# Designing a minibinder against an LprI domain protein

The target is a lysozyme inhibitor LprI N-terminal domain-containing protein from Pseudoruegeria, possibly just one domain of it.

Target sequence: MLFAAAGFLSSGAISPANADEGDVVQIMLCFDGGGDPGTCSEEFASQCLEEAKSTSETAGAQRSCLVRLTSAWDGIHEGLMRRAAATYSGEHQARFKRYVADWARYDASACAFNAMDFAPATRDMEQLYCQLKRVLKRAEFLIASYESAQVRDPRLPLK

Starting binder, 65 residues: MTALRRQLRAMIRDIVDDGPISPSVFRALRRRLRRHGIDVSSPDDVRAALRSGAAGFRFDEEHLP

The two are predicted to dock like this:
Amino acid sequence: MLFAAAGFLSSGAISPANADEGDVVQIMLCFDGGGDPGTCSEEFASQCLEEAKSTSETAGAQRSCLVRLTSAWDGIHEGLMRRAAATYSGEHQARFKRYVADWARYDASACAFNAMDFAPATRDMEQLYCQLKRVLKRAEFLIASYESAQVRDPRLPLK
Amino acid sequence: MTALRRQLRAMIRDIVDDGPISPSVFRALRRRLRRHGIDVSSPDDVRAALRSGAAGFRFDEEHLP
Repeated sequence: MLFAAAGFLSSGAISPANADEGDVVQIMLCFDGGGDPGTCSEEFASQCLEEAKSTSETAGAQRSCLVRLTSAWDGIHEGLMRRAAATYSGEHQARFKRYVADWARYDASACAFNAMDFAPATRDMEQLYCQLKRVLKRAEFLIASYESAQVRDPRLPLK
Repeated sequence: MTALRRQLRAMIRDIVDDGPISPSVFRALRRRLRRHGIDVSSPDDVRAALRSGAAGFRFDEEHLP
């Protein structure tokens, strides 16, 4: 259930690197091969469940794989955020960072509220699924934001 | 999806070039290379293979088309 509001933190474990970098890279490699967010998430979950079988840890595997998946997407989101934010400077950059952070905070609140519609036994899983959908939408925005900036300033790819 | 692929390649490049390759990153990259018939045994070999364009990766577009 860790919903880290975009990586500003005091002590410890808020880096999206609570995401395993290998998981992040695995998902990114799927995109490079022509996949999309839904397909790549499904492939990741399928591999994660197969790994659980090979170690006889199938109890709770769906939940732990979903936690791993959402953590990996948080890591991708932070990288995309850093790239998109870098296309701005000064006050404009600060307002962009605040906008995305506020959006992420809203998503966390919305997912926590939506999870209350479910029975207690499934509530945590539904909240994680909601969070995954929300981070995917934010990632799409960040990608489009950077692409728009590249059109206006072709030198951005050099940074 | 061109912008997506470029951004994700740049992020992978940063992970590979900016520090030690963790065991989990090594396994993910080795798996991709194996799918293209390339078998590497160390993180340094992975880094070298990817920089040479193995498995269709071109992390640095300045090098060539």

The site is mostly helical, with hydrophobic target residues such as Met28, Phe31, Leu80 and Ile143 alongside charged ones such as Glu21, Asp32 and Arg83. All structures and binding outcomes here are computed, not measured.

Each trial mutates the binder and is compared with the working design, the best so far. Mutated residues are always the binder's, and the partners they contact are the target's.

## Trial 1

What happens with T2S in the opening loop and A3L, Q7M and D14R in helix 1?

Prediction: a gain in binding, and all four are kept. Ala3 rests against target Glu147, whereas Leu3, in a shifted pose, reaches Leu80, Arg83, Ile143 and Tyr146. Met7 gives up glutamine's hydrogen bond to the Ile143 backbone and its Tyr146 contact, but adds Met28 and Gly79 to Leu80 and Arg83. Arg14 forms a new salt bridge with Glu21, while Ser2 only grazes the target. Greater hydrophobic burial and charge pairing may both contribute.

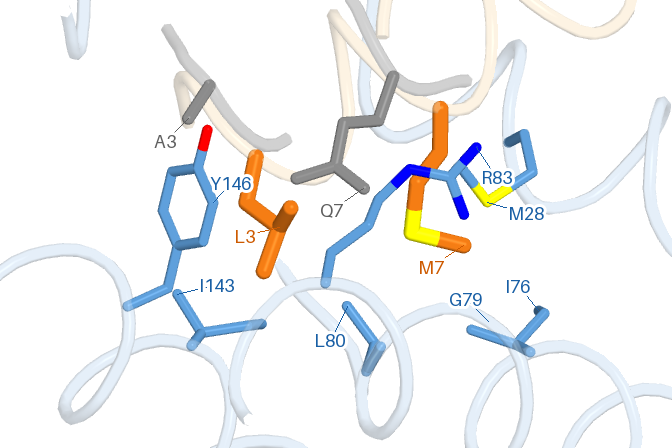
Q7M and A3L near Met28, Leu80 and Tyr146, with the old binder laid onto the new pose (old side chains gray, new orange, target residues blue). These views use one predicted model apiece and draw its polar contacts as dashes; the text counts only contacts that most of the models share.

## Trial 2

How does the binder respond to M1K and M7W?

Prediction: the pair is predicted to be neutral and is not kept. Lys1 loses methionine's contact with target Asp36. Trp7 meets the same four partners as Met7, suggesting room for a larger hydrophobic group.

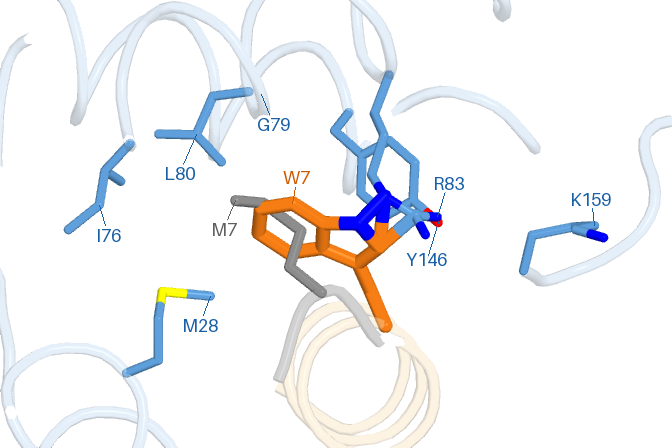
M7W near target Met28, Gly79, Leu80 and Arg83.

## Trial 3

What follows from R6K, M7S, R14Y and L29Y?

Prediction: a large predicted loss, with no reliable pose. In the working design, Arg6 hydrogen-bonds to target Tyr146 and the Lys159 backbone, Met7 covers the Leu80 patch, Arg14 pairs with Glu21, and Leu29 in helix 2 touches target Val25. Small, polar serine seems a poor replacement for methionine, but any of the four could matter.

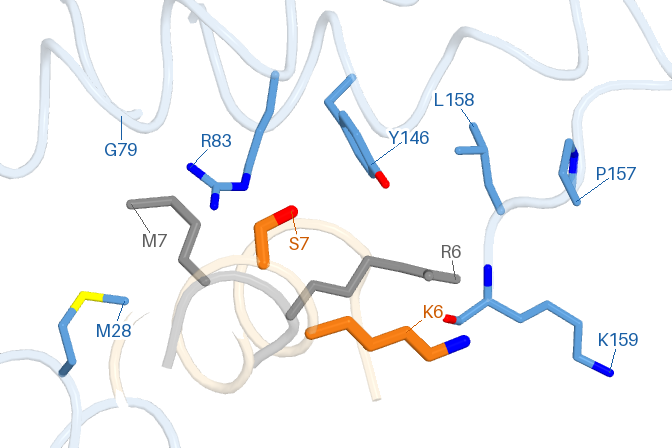
M7S and R6K laid onto the earlier pose, near target Met28, Arg83 and Tyr146.

## Trial 4

What about S24M, L29I and R31G in helix 2, with P65S at the tail?

Prediction: predicted affinity is far lower, and placement is uncertain. Methionine cannot reproduce Ser24's hydrogen bonds to target Asp20 and the Gly22 backbone. Glycine removes Arg31's salt bridge to Glu51 and may loosen the helix. Isoleucine reshapes the contact with target Val25, while Pro65 has no stable partner to lose.

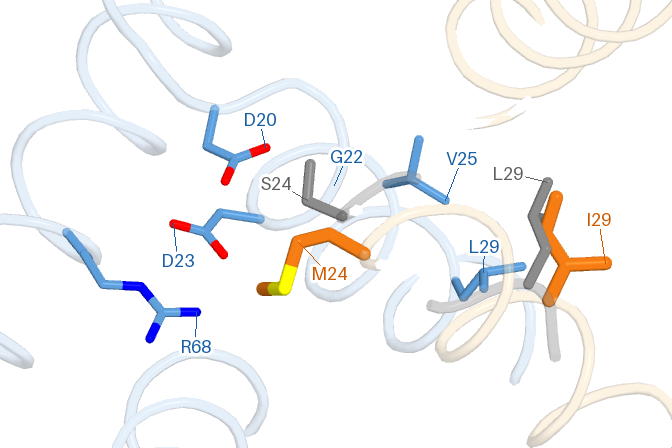
S24M and L29I near target Asp20, Gly22 and Val25.

## Trial 5

Where do M7G and R31K lead?

Prediction: predicted binding is sharply reduced, with no dependable pose. Lysine keeps the charge that pairs Arg31 with target Glu51, whereas glycine strips away the side chain lying against Met28 and Leu80. That makes M7G the likelier cause, though it is not tested alone.

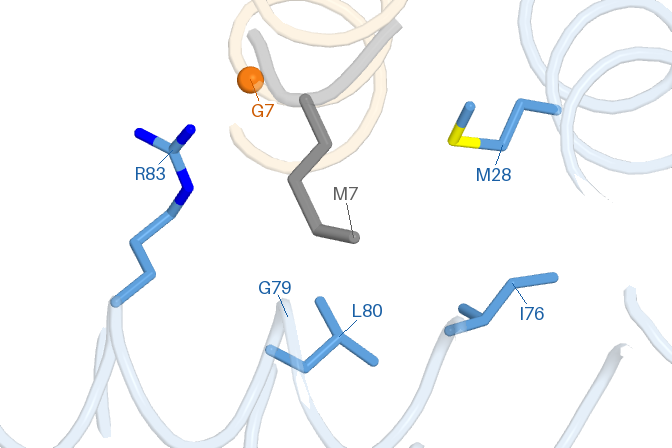
M7G near target Met28, Ile76 and Leu80.

## Trial 6

What do R5Q and M11F do in helix 1?

Prediction: predicted binding is improved, and both join the working design. Gln5 only brushes target Asp32, giving up Arg5's salt bridge. Met11 touches target Val24, while Phe11 lies against Glu21 and Val25. The ring's broad face may more than repay the lost charge pair.

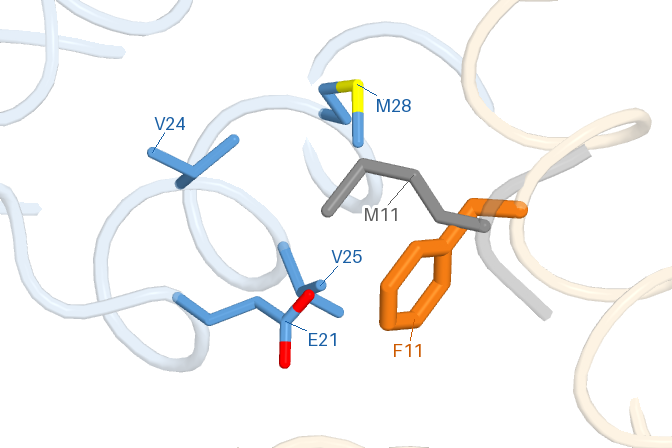
M11F near target Glu21, Val24 and Val25.

## Trial 7

How do L3M and R6M compare?

Prediction: predicted binding is essentially unchanged, so the working design stays. Met3 retains leucine's partners and adds target Leu142 and Ile143. Met6 loses arginine's hydrogen bonds to Tyr146 and the Leu158 backbone but still contacts Tyr146. Either those bonds are dispensable or the added packing offsets them.

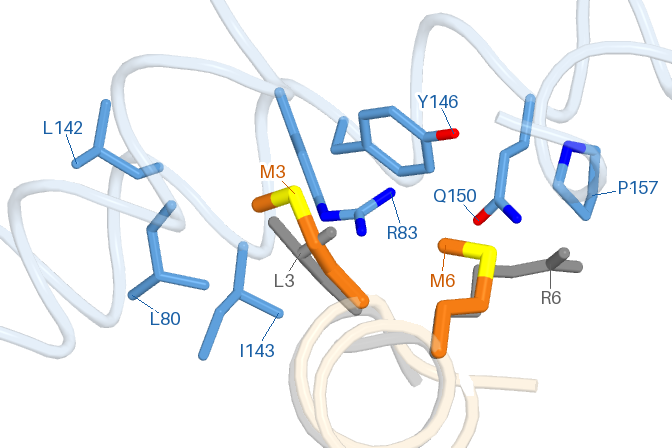
L3M and R6M near target Leu80, Ile143 and Tyr146.

## Trial 8

What comes of L3D and S24K, with the loop mutations S22A and F57Y?

Prediction: the set is predicted to be strongly deleterious. The pose shifts, Asp3 trades leucine's packing for a salt bridge to target Arg82, and binder Met7 leaves Gly79 and Leu80. Lys24 pairs with Asp20 and Asp23 but approaches the like-charged Arg68. Tyr57 adds a hydrogen bond to Asp32, and position 22 still lacks a partner. The new polar contacts apparently cannot replace the lost packing.

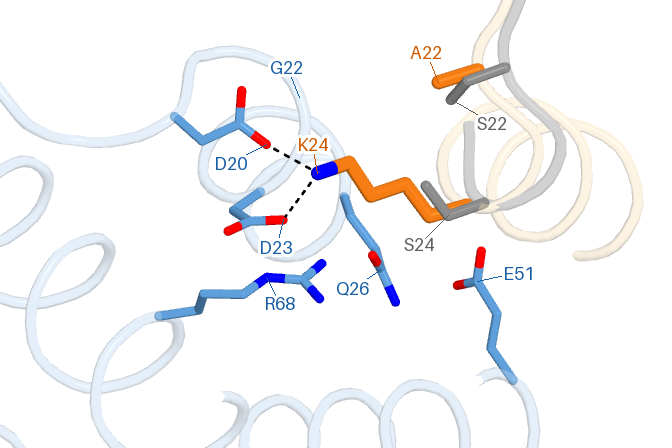
S24K and S22A near target Asp20, Asp23 and Arg68, with the old binder laid onto the new pose.

## Trial 9

What is the effect of R14Y with L29P?

Prediction: a steep predicted loss, leaving no trustworthy pose. Tyrosine cannot keep Arg14's salt bridge to target Glu21. Binder Leu29 makes little contact, but proline there could disrupt helix 2.

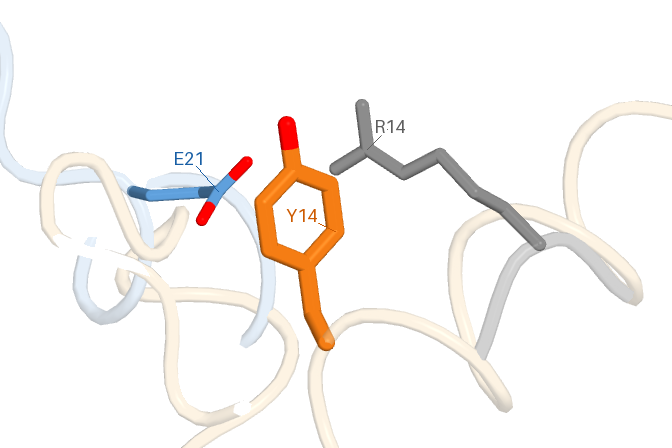
R14Y laid onto the earlier pose, beside target Glu21.

## Trial 10

How does the design fare with R6K, L8V, R14I and V25A?

Prediction: predicted affinity is much lower, and the pose is unresolved. Valine shortens Leu8, which lies against target Met28, Leu29 and Asp32. Binder Arg14 and Val25 both engage Glu21 before being replaced, and lysine may miss Arg6's hydrogen bonds. These losses could add up.

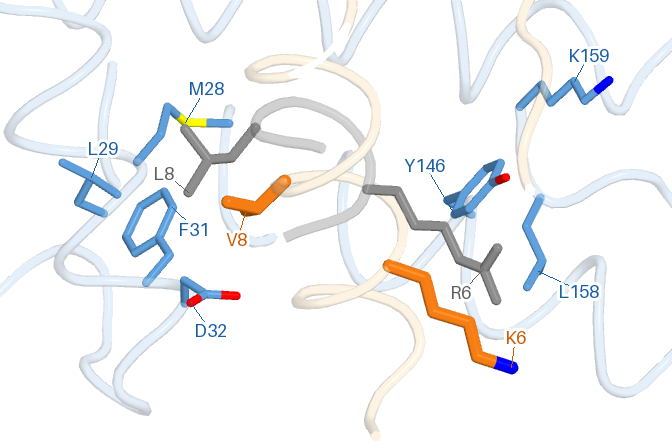
L8V and R6K near target Met28, Leu29 and Tyr146.

## Trial 11

What results from L4V and R9Y in helix 1?

Prediction: the pair is predicted to be beneficial and is carried forward. Val4 keeps leucine's contacts with target Phe31 and Ile143 and exchanges Leu80 for Met28. Tyr9 skims Asp32, where Arg9 has no steady contact. Binder Gln5 now hydrogen-bonds to Asp32 and Met7 reaches Ile76, so the helix may be seated more snugly.

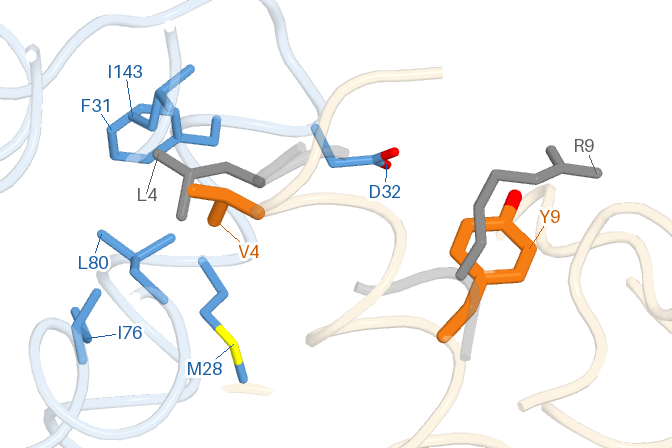
L4V and R9Y near target Met28, Phe31 and Asp32.

## Trial 12

What happens with V4A and F11Q?

Prediction: predicted binding is greatly reduced. Of valine's three partners, Ala4 retains only target Phe31. Gln11 loses target Val25 and scarcely reaches Glu21. Binder Arg14 regains its salt bridge to Glu21, which seems too little to offset the missing hydrophobic surface.

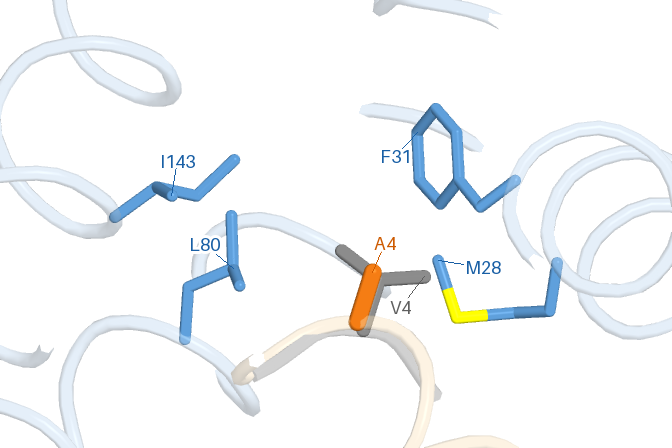
V4A near target Met28, Phe31 and Ile143.

## Trial 13

What do R14Q and A28F bring?

Prediction: they are predicted to be very harmful, with no convincing pose. Arg14 has no steady contact in the working design, whereas Ala28 in helix 2 sits against target Gln26. Crowding by phenylalanine is plausible, though losing arginine's charge could also matter.

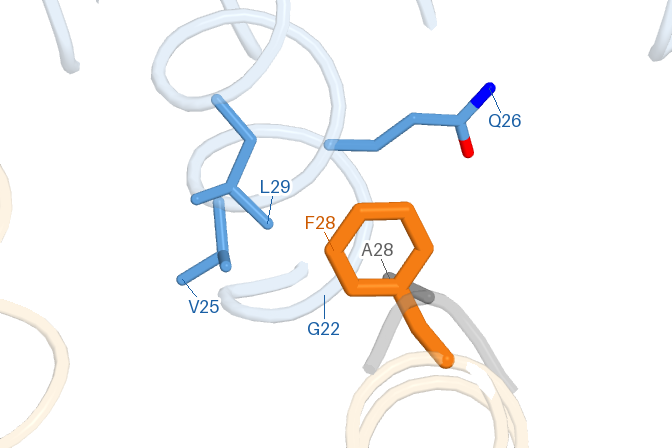
A28F near target Val25, Gln26 and Leu29.

## Trial 14

How do L3R and S24T play out?

Prediction: a large predicted loss. Arg3 leaves target Leu80 and Arg83 and hydrogen-bonds to the backbones of Tyr146 and Pro157. The pose shifts, and binder Val4 loses Met28 and Phe31. Thr24 keeps serine's bond to Asp20 but not to Gly22. Arginine may be ill suited to a hydrophobic patch bordered by positive Arg83.

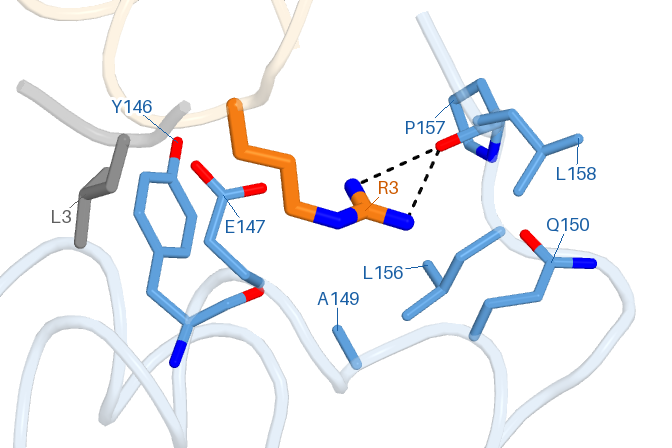
L3R near target Tyr146, Glu147 and Pro157.

## Trial 15

What follows from V25A and L29R in helix 2?

Prediction: predicted affinity falls far lower, with no credible placement. Alanine trims the side chain touching target Glu21. Binder Leu29 only grazes target Val25 and Leu29, so the contacts explain little; a charge here might disturb the binder's own packing.

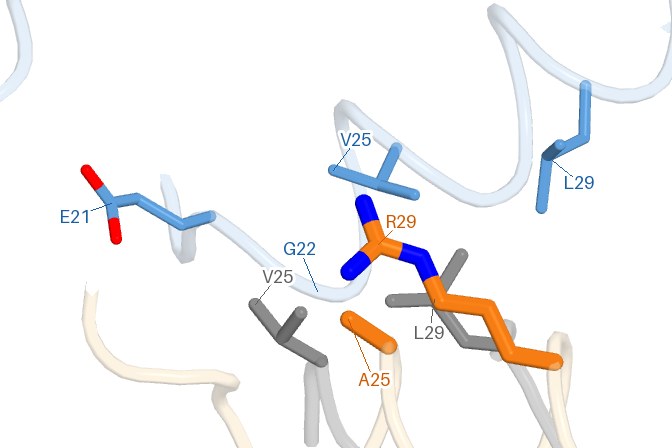
L29R and V25A laid onto the earlier pose, near target Glu21, Val25 and Leu29.

## Trial 16

What is the outcome of L3R with M7L?

Prediction: the pair is predicted to be highly deleterious. In a shifted pose, Arg3 contacts target Tyr146 and Glu147, while Leu7 loses methionine's hold on Met28, Ile76, Gly79 and Leu80. Both variants containing L3R shift and lose, so leucine at position 7 may not be to blame.

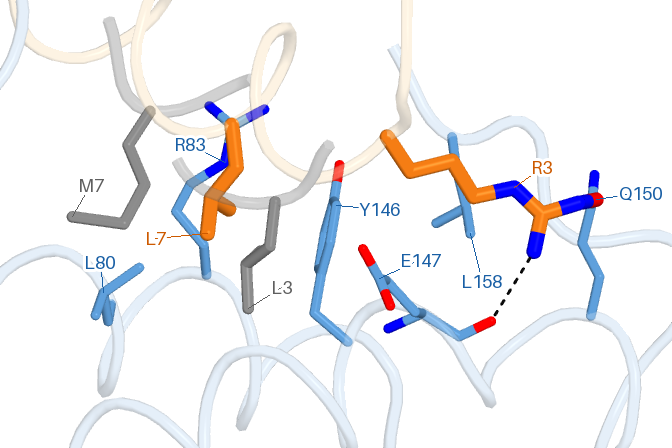
M7L and L3R near target Leu80, Arg83 and Tyr146, with the old binder laid onto the new pose.

## What the predictions favor

The best design comes from trial 11 and carries T2S, A3L, L4V, R5Q, Q7M, R9Y, M11F and D14R. Its predicted binding is far better than the starting binder's, and its modelled interface is confident.

Final sequence: MSLVQRMLYAFIRRIVDDGPISPSVFRALRRRLRRHGIDVSSPDDVRAALRSGAAGFRFDEEHLP

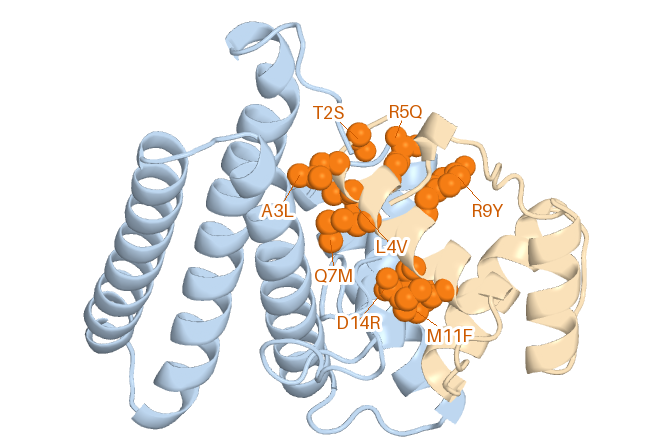
The whole final complex, target pale blue and binder pale orange, with side chains that differ from the start as orange spheres.

Every trial combines mutations, so individual preferences are inferred. The predictions favor a hydrophobic face on binder helix 1: leucine or methionine at 3 against target Leu80 and Tyr146, valine at 4 against Phe31 and Ile143, methionine or tryptophan at 7 and leucine at 8 against Met28, and phenylalanine at 11 against Val25.

Around that face, the favored design pairs binder Ser24 with target Asp20, Gln5 and Arg32 with Asp32, Arg31 with Glu51, and Arg6 with Tyr146, although Met6 is tolerated alongside Met3.

The predictions disfavor charge at binder position 3, tiny or polar side chains at 4, 7 and 11, and bulk at 28. Every variant replacing Arg14, Ser24, Val25 or Leu29 also fares much worse, so these are safest retained. Above all, the predictions argue against trading hydrophobic packing for extra salt bridges or hydrogen bonds.